# Reshaping a minibinder against a PhiE125 gp8 family phage protein

The binder covers a surface where the exposed edge of a β-sheet runs beside a helical patch, with hydrophobic side chains in the middle and charged ones around the rim. This surface belongs to a PhiE125 gp8 family phage protein from an unclassified Bradyrhizobium.

Target sequence: MDAMTERLDRLVDELRLTPGLTPHLISRVVTDACTRLPSMARAGRAARLDRLVHAESWIDAVLALIELELPMWRPCRLIYDGGEWVCSLSRHPEVPFEFDDTADGRHEVQAIAILLSFVEAKRLLTTTEQASASSVPQVAPSAAAYTFCCDNFG

Starting binder sequence: SSRDYVVYIVRYETKSGEVREFRVRVEDSDARSVFLDLLKFADELVKEDVETLSIDFVRVRAN

Modelled complex:
Amino acid sequence: MDAMTERLDRLVDELRLTPGLTPHLISRVVTDACTRLPSMARAGRAARLDRLVHAESWIDAVLALIELELPMWRPCRLIYDGGEWVCSLSRHPEVPFEFDDTADGRHEVQAIAILLSFVEAKRLLTTTEQASASSVPQVAPSAAAYTFCCDNFG
Amino acid sequence: SSRDYVVYIVRYETKSGEVREFRVRVEDSDARSVFLDLLKFADELVKEDVETLSIDFVRVRAN
């Protein structure tokens, strides 16, 4: 089991059970699920996100987080039914919805449903990287056997 | 100038079974702020007489 996958699974379980977001939970998401945002924060590019989290403006904060960490993903549908929100993120917003794989998150609190859809998007990206090298930058092509990339197909 | 824009489609059904729909057309540069406003509006609206609600997004590209 990949360590990233285990962290994402635990994060999903915790988010599903929480009744509300906190600055601590956002820190957990940044630490456990984000690969780009930490370096952006050190470069001063996360000041707006920090202000939104401090103000507990959760819908704003979660959208800002997604924009920084997954700029090619966008919410494509939001549904409320029976006290539960479902948010769907798409990584191919120009492809018709019915042909696109979406990352879905569901929760009674809207901001948490959106954040869960973000964590699901990270899970999908992790799975794609393990199953295929098509989205992974290739190391210099040293041999056909290394194009086989056995190390990446756990 | 860019002609790309987004149409947000908000549909909801009241507990009495009435279906209502409205659309918001925005230029791509304003899409984020309007989307945020719609999310907040929807979050408040479902506390009222709402059984279901959806927000859909249609991107219209120039040429």

The 63-residue binder lays its first helix across target Ile59, Leu63 and Trp85, and pairs its third strand with target Leu78 and Tyr80. Every structure and binding outcome here is computed, not measured. Replacements always refer to the binder, and each mutant is made from and compared with the incumbent, the best design so far.

## 1. p.Leu36His, p.Ile55Tyr, p.Arg59Asp

Binder Leu36 rests on target Ile59 and Asp60, Ile55 pairs with target Leu78, and Arg59 sits near target Arg74, a like charge. Predicted binding is much weaker. The binder shifts: His36 hydrogen-bonds to target Glu67, Tyr55 keeps the pairing, and Asp59 finds no steady partner. The bulkier tyrosine may fit poorly, though no replacement is isolated.

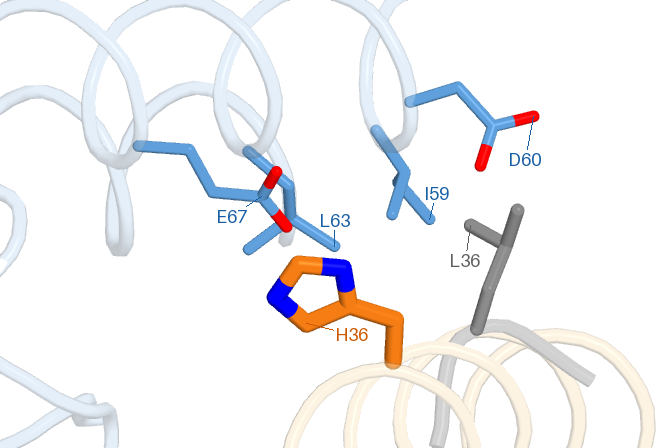
The p.Leu36His site with target Ile59, Asp60, Leu63 and Glu67, showing the old side chain in gray, the new in orange and target residues in blue. Dashes in these pictures mark polar contacts in a single prediction; a bond that most other predictions lack is treated as absent in the text.

## 2. p.Asp43Thr, p.Leu53Tyr

Binder Asp43 touches target Gln110, while Leu53 makes a backbone hydrogen bond with target Tyr80. The result is a large predicted loss. Thr43 hydrogen-bonds to the glutamine and Tyr53 adds contact with target Leu78, but the binder moves, perhaps to accommodate the aromatic ring.

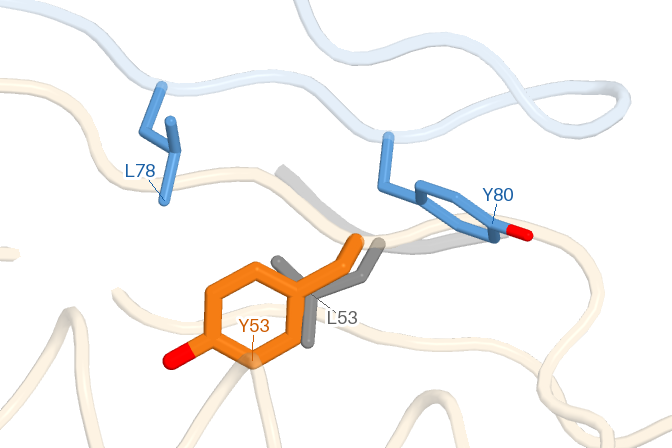
Overlaid poses at p.Leu53Tyr, with target Leu78 and Tyr80.

## 3. p.Leu39Glu, p.Asp43Glu

Binder Leu39 nestles among target Ile59, Leu63, Leu78 and Gln110, and Asp43 also meets that glutamine. Predicted binding weakens. In a shifted pose, Glu39 loses both target leucines, while Glu43 hydrogen-bonds to target Gln110. Putting a carboxylate in this greasy hollow probably costs favorable interactions with water.

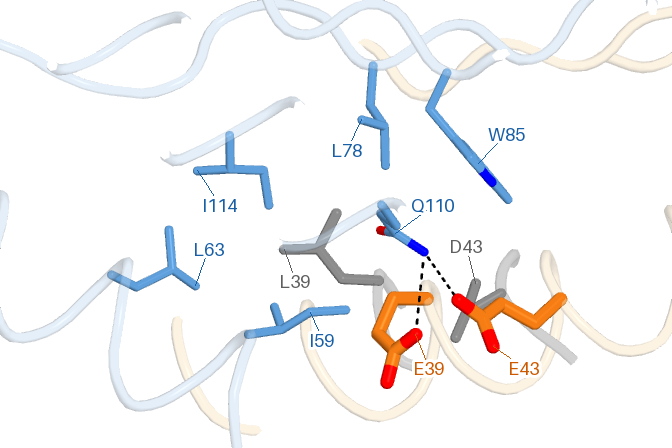
The p.Leu39Glu and p.Asp43Glu sites with target Ile59, Leu63, Leu78, Trp85 and Gln110.

## 4. p.Leu36Glu, p.Asp56Glu

Binder Leu36 lies against target Ile59 and Asp60, and Asp56 forms a salt bridge with target Arg77. Predicted binding is essentially unchanged, so the incumbent stays. The binder shifts, Glu36 approaches target Leu63 and the like-charged Glu67, and Glu56 loses the bridge. New contacts elsewhere may compensate.

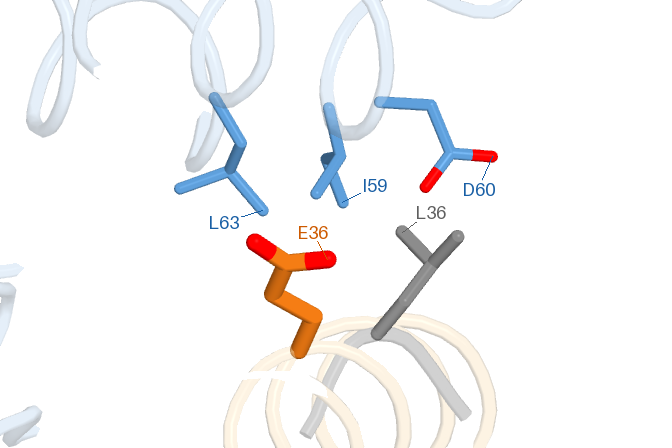
The p.Leu36Glu site with target Ile59, Asp60 and Leu63.

## 5. p.Val46Trp, p.Ser54Phe, p.Phe57Tyr

Binder Val46 meets target Tyr80 and Trp85, Ser54 grazes target Leu78 and Ile79, and Phe57 covers target Pro75 and Cys76. This mutant brings a predicted loss. Trp46 hydrogen-bonds to target Tyr80 and Phe54 leans on target Ile79, but Tyr57 leaves the proline as the pose changes. The combined bulk may prevent a good fit.

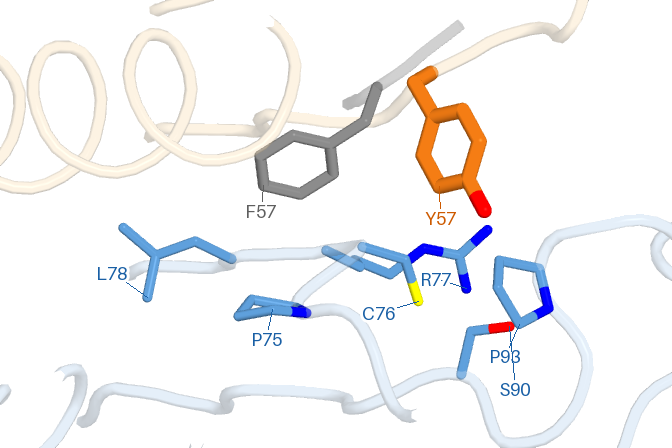
The p.Phe57Tyr site with target Pro75, Cys76, Arg77 and Leu78.

## 6. p.Leu53Ala, p.Arg61Gln

Binder Leu53 pairs with target Tyr80, and Arg61 bridges to target Glu94. Predicted binding is weaker. Ala53 loses the backbone bond and Gln61 has no lasting contact. Alanine favors strands less than larger hydrophobic residues do, so the pairing may fray, although the missing salt bridge could also matter.

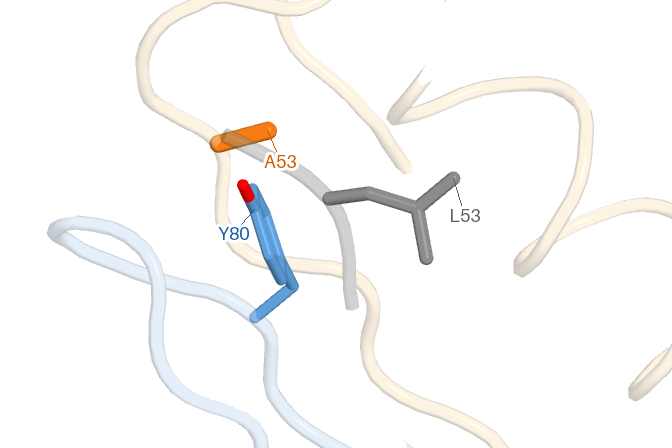
Overlaid poses at p.Leu53Ala, with target Tyr80.

## 7. p.Phe57Leu, p.Arg59Leu

Binder Phe57 sits over target Pro75 and Cys76, and Arg59 lies near target Arg74. Predicted binding is stronger, and this mutant becomes the incumbent. Leu57 makes a backbone hydrogen bond with target Cys76, Leu59 touches target Glu94, and binder Asp28 now bridges to target Arg74. Longer strand pairing and relief of charge repulsion are both plausible causes.

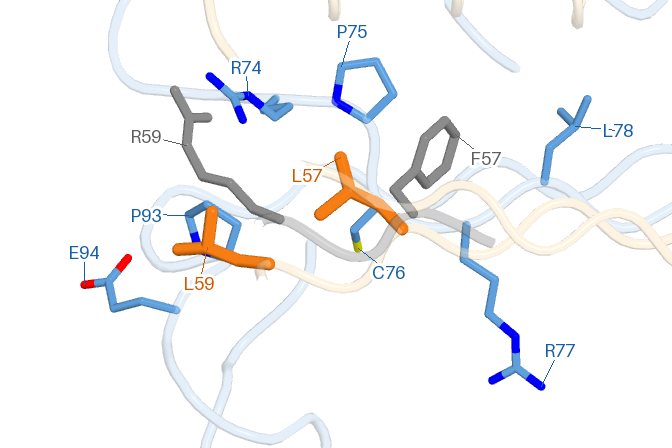
The p.Phe57Leu and p.Arg59Leu sites with target Arg74, Pro75, Cys76 and Glu94.

## 8. p.Leu53Ile, p.Leu57Lys, p.Arg61Met

Binder Leu53 pairs with target Tyr80, Leu57 contacts target Arg74 and Cys76, and Arg61 now only brushes target Glu94. Predicted binding falls sharply. The backbone bonds survive, Ile53 adds contact with target Trp85, and Met61 has no steady partner. Lys57 loses contact with target Arg74, and its positive charge may be unwelcome nearby.

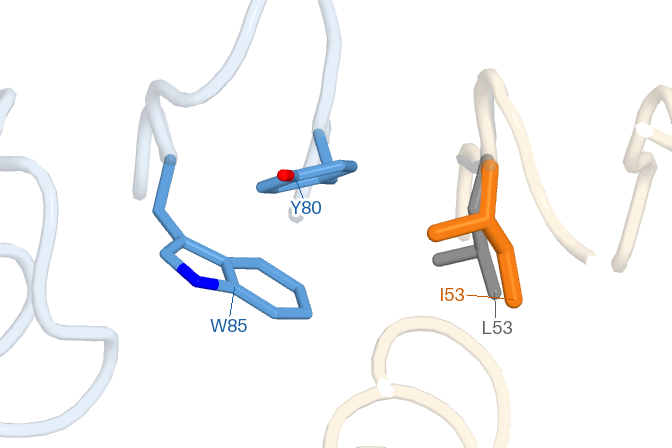
The p.Leu53Ile site with target Tyr80 and Trp85.

## 9. p.Arg32Lys, p.Lys40Val, p.Ala42Lys

Binder Arg32 leans on target Glu67, Lys40 bridges to target Asp60, and Ala42 touches target Trp85. A large predicted loss follows. Both new lysines keep the old neighbors, but Val40 loses the bridge, and binder Leu39 gives up several contacts. The missing charge pair and crowding by Lys42 are possible causes.

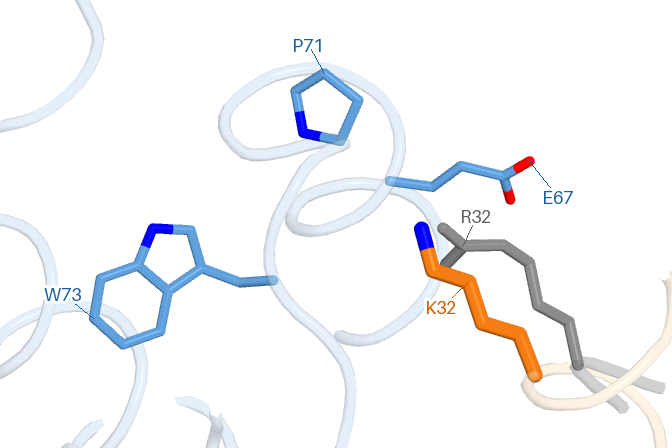
The p.Arg32Lys site with target Glu67, Pro71 and Trp73.

## 10. p.Lys40Glu, p.Leu53Tyr

Binder Lys40 pairs its charge with target Asp60, and Leu53 pairs its backbone with target Tyr80. Predicted binding is far weaker. Tyr53 retains its bond, whereas Glu40 makes no steady contact, as expected for an acid facing an acid. Tyrosine also appears in mutant 2, so either replacement could be responsible.

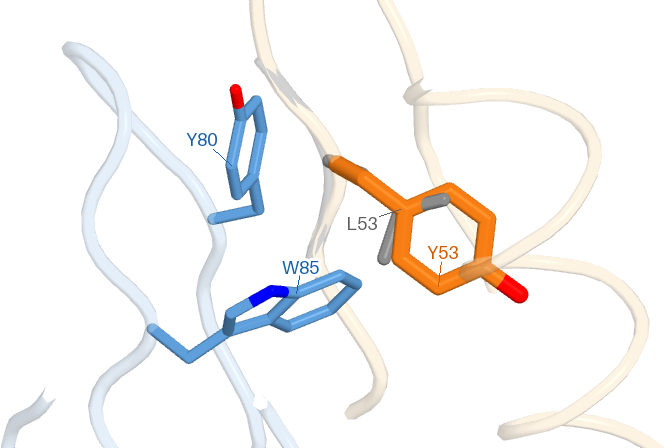
The p.Leu53Tyr site with target Tyr80 and Trp85.

## 11. p.Phe35Ile, p.Leu57Ile

Binder Phe35 rests on target Pro75, while Leu57 meets target Arg74 and Cys76. The prediction hardly moves, and the incumbent remains. Ile35 loses touch with the target, but Ile57 reaches the proline and keeps the backbone bond to target Cys76. One contact may stand in for the other.

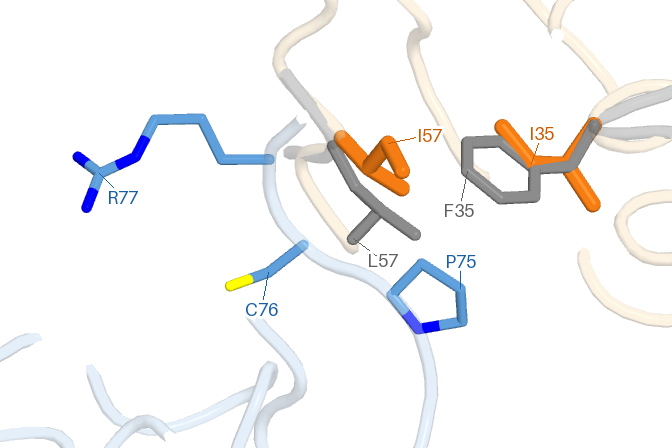
Overlaid poses at p.Leu57Ile and p.Phe35Ile, with target Pro75, Cys76 and Arg77.

## 12. p.Arg32Leu, p.Lys40Arg, p.Glu51Asp

Binder Arg32 touches target Glu67, Lys40 bridges to target Asp60, and Glu51 skims target Tyr80, Asp81 and Gly82. Predicted binding holds level, leaving the incumbent in place. Leu32 meets target Glu67 and Pro75, Arg40 preserves the bridge, and Asp51 stays peripheral. Position 32 apparently can do without its charge.

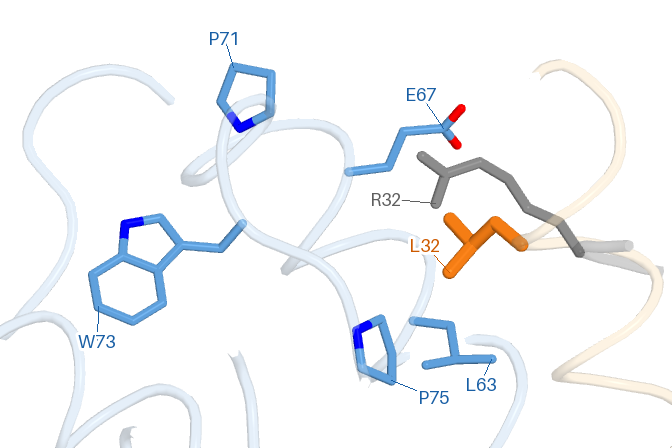
The p.Arg32Leu site with target Leu63, Glu67 and Pro75.

## 13. p.Phe35Trp, p.Ala42Leu, p.Ile55Trp

Binder Phe35 contacts target Pro75, Ala42 target Trp85, and Ile55 target Leu78. The predicted loss is large. Trp35 reaches target Arg74, but Leu42 and Trp55 make only glancing contacts. The backbone bonds to target Cys76 and Leu78 disappear, as does the bridge to target Arg77, suggesting that added bulk pries the strands apart.

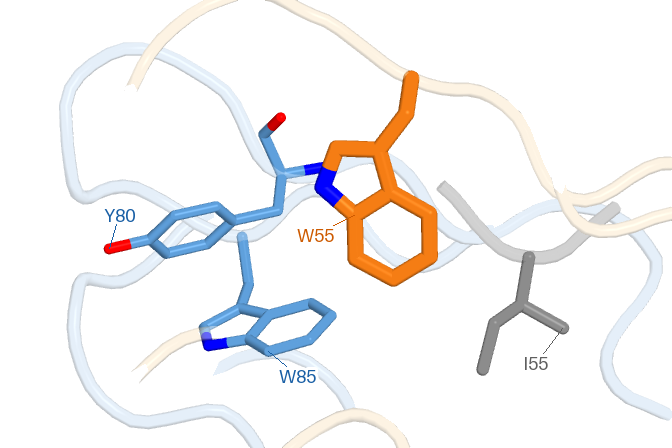
Overlaid poses at p.Ile55Trp, with target Tyr80 and Trp85.

## 14. p.Lys40His, p.Leu53Val

Binder Lys40 bridges to target Asp60, and Leu53 bonds with the backbone of target Tyr80. There is no clear predicted change, so neither replacement is kept. His40 hydrogen-bonds to the aspartate and touches target Ile59, while Val53, a good strand former, maintains the pairing. A hydrogen bond seems an adequate substitute for the salt bridge.

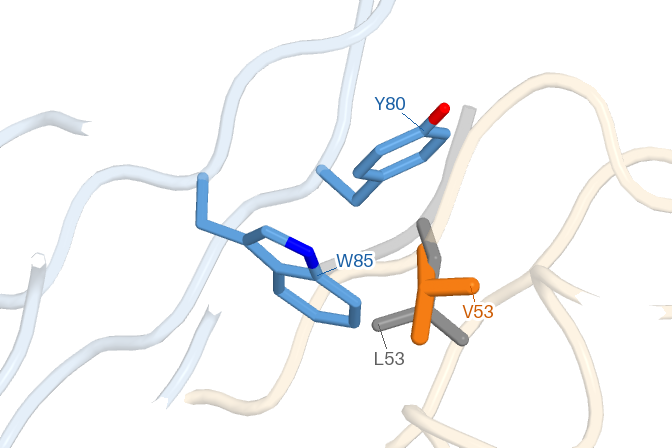
The p.Leu53Val site with target Tyr80 and Trp85.

## 15. p.Leu39Ala, p.Leu57Met, p.Val58Thr

Binder Leu39 contacts target Ile59, Leu63, Leu78, Gln110 and Ile114, Leu57 meets target Arg74 and Cys76, and Val58 has no steady partner. The outcome is a predicted gain, and all three replacements enter the incumbent. Ala39 retains only the backbone hydrogen bond to target Gln110, Met57 extends to target Pro93, and Thr58 remains unengaged.

Elsewhere, binder Phe35 gains target Leu63 and Leu78, and binder Arg32 bonds to the backbone of target Trp73. A smaller residue at 39 may let the helix settle differently, though its effect cannot be separated from the others.

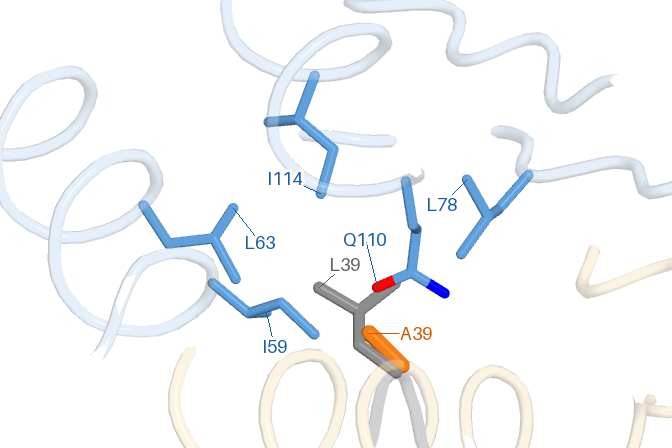
The p.Leu39Ala site with target Ile59, Leu63, Leu78, Gln110 and Ile114.

## 16. p.Phe35Arg, p.Leu53Tyr, p.Ile55Val

Binder Phe35 now spans target Leu63, Pro75 and Leu78, while Leu53 and Ile55 pair with target Tyr80 and Leu78. Predicted binding is much weaker. Tyr53 and Val55 stay paired, but Arg35 abandons both leucines and approaches target Arg74. Lost hydrophobic contact and repulsion probably contribute, with Tyr53 again a suspect.

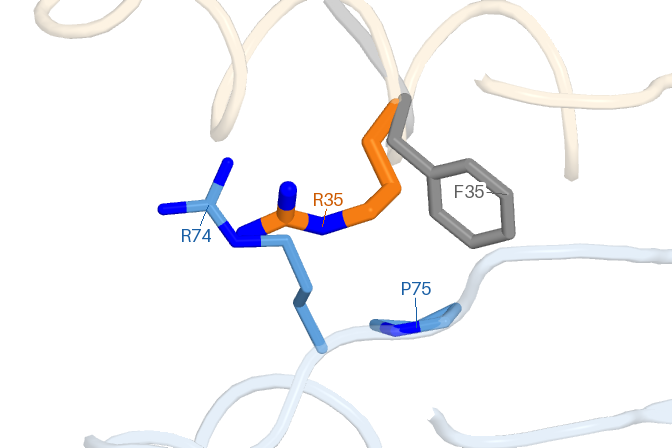
Overlaid poses at p.Phe35Arg, with target Arg74 and Pro75.

## 17. p.Leu36Lys, p.Leu59Phe, p.Arg61His

Binder Leu36 touches target Ile59, Asp60 and Leu63, Leu59 rests on target Pro93, and Arg61 grazes target Glu94. Predicted binding is about the same, and the incumbent stands. Lys36 keeps target Asp60 and Leu63 but nears target Arg48, Phe59 adds target Glu94, and His61 remains marginal. These positions may be exposed enough to accept varied side chains.

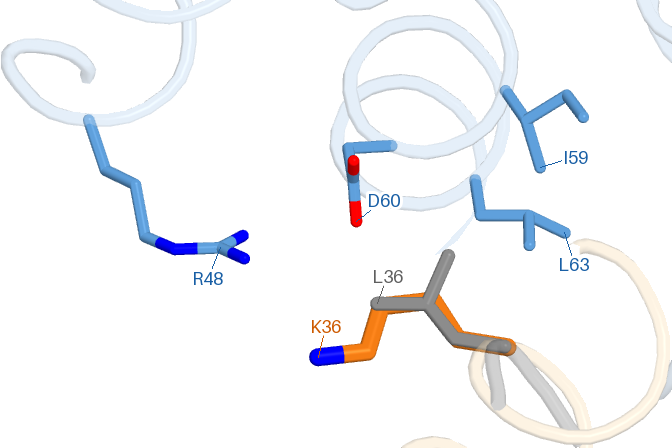
The p.Leu36Lys site with target Arg48, Ile59, Asp60 and Leu63.

## 18. p.Ala42Ser, p.Asp43Glu, p.Met57Gly

Binder Ala42 touches target Trp85, Asp43 meets target Ile59 and Gln110, and Met57 lies along target Arg74, Cys76 and Pro93. With neither a predicted gain nor a loss, the incumbent is retained. Ser42 adds a hydrogen bond to target Gln110, Glu43 still touches that residue, and Gly57 keeps only its backbone bond. The methionine side chain may be dispensable, or the serine may compensate.

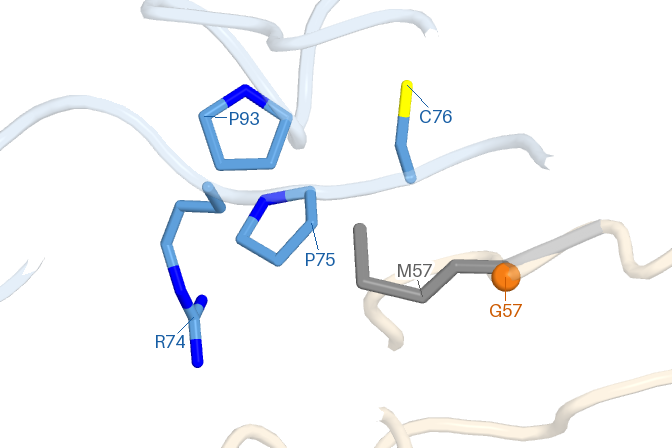
The p.Met57Gly site with target Arg74, Pro75, Cys76 and Pro93.

## The resulting design

Mutant 15 is the overall best, carrying p.Leu39Ala, p.Phe57Met, p.Val58Thr and p.Arg59Leu relative to the start. Its interface is modelled with confidence, and its predicted binding is far stronger than the starting binder's.

Final binder sequence: SSRDYVVYIVRYETKSGEVREFRVRVEDSDARSVFLDLAKFADELVKEDVETLSIDMTLVRAN

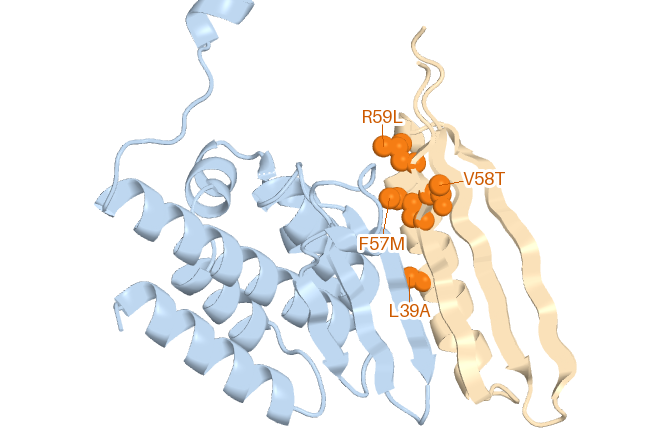
The final complex, with the target in pale blue, the binder in pale orange and side chains that differ from the start as orange spheres.

## What this target wants

Because replacements come in groups, these preferences are inferences. The predictions favor a strand whose positions 53, 55 and 57 pair with target Tyr80, Leu78 and Cys76. Leucine or valine suits 53, isoleucine suits 55, and methionine, leucine or isoleucine suits 57, where even glycine keeps the bond. An uncharged hydrophobic residue fits at 59.

On the binder's helix, they favor phenylalanine at 35 with alanine at 39 over the hydrophobic patch, a small residue at 42 against target Trp85, and a hydrogen-bond donor at 40 facing target Asp60. Positions 32 and 36 allow more variety.

Predicted losses argue against aromatic rings at binder positions 53 and 55, bulk at 42, acids at 39 and 40, and positive charges at 35 and 57 near target Arg74.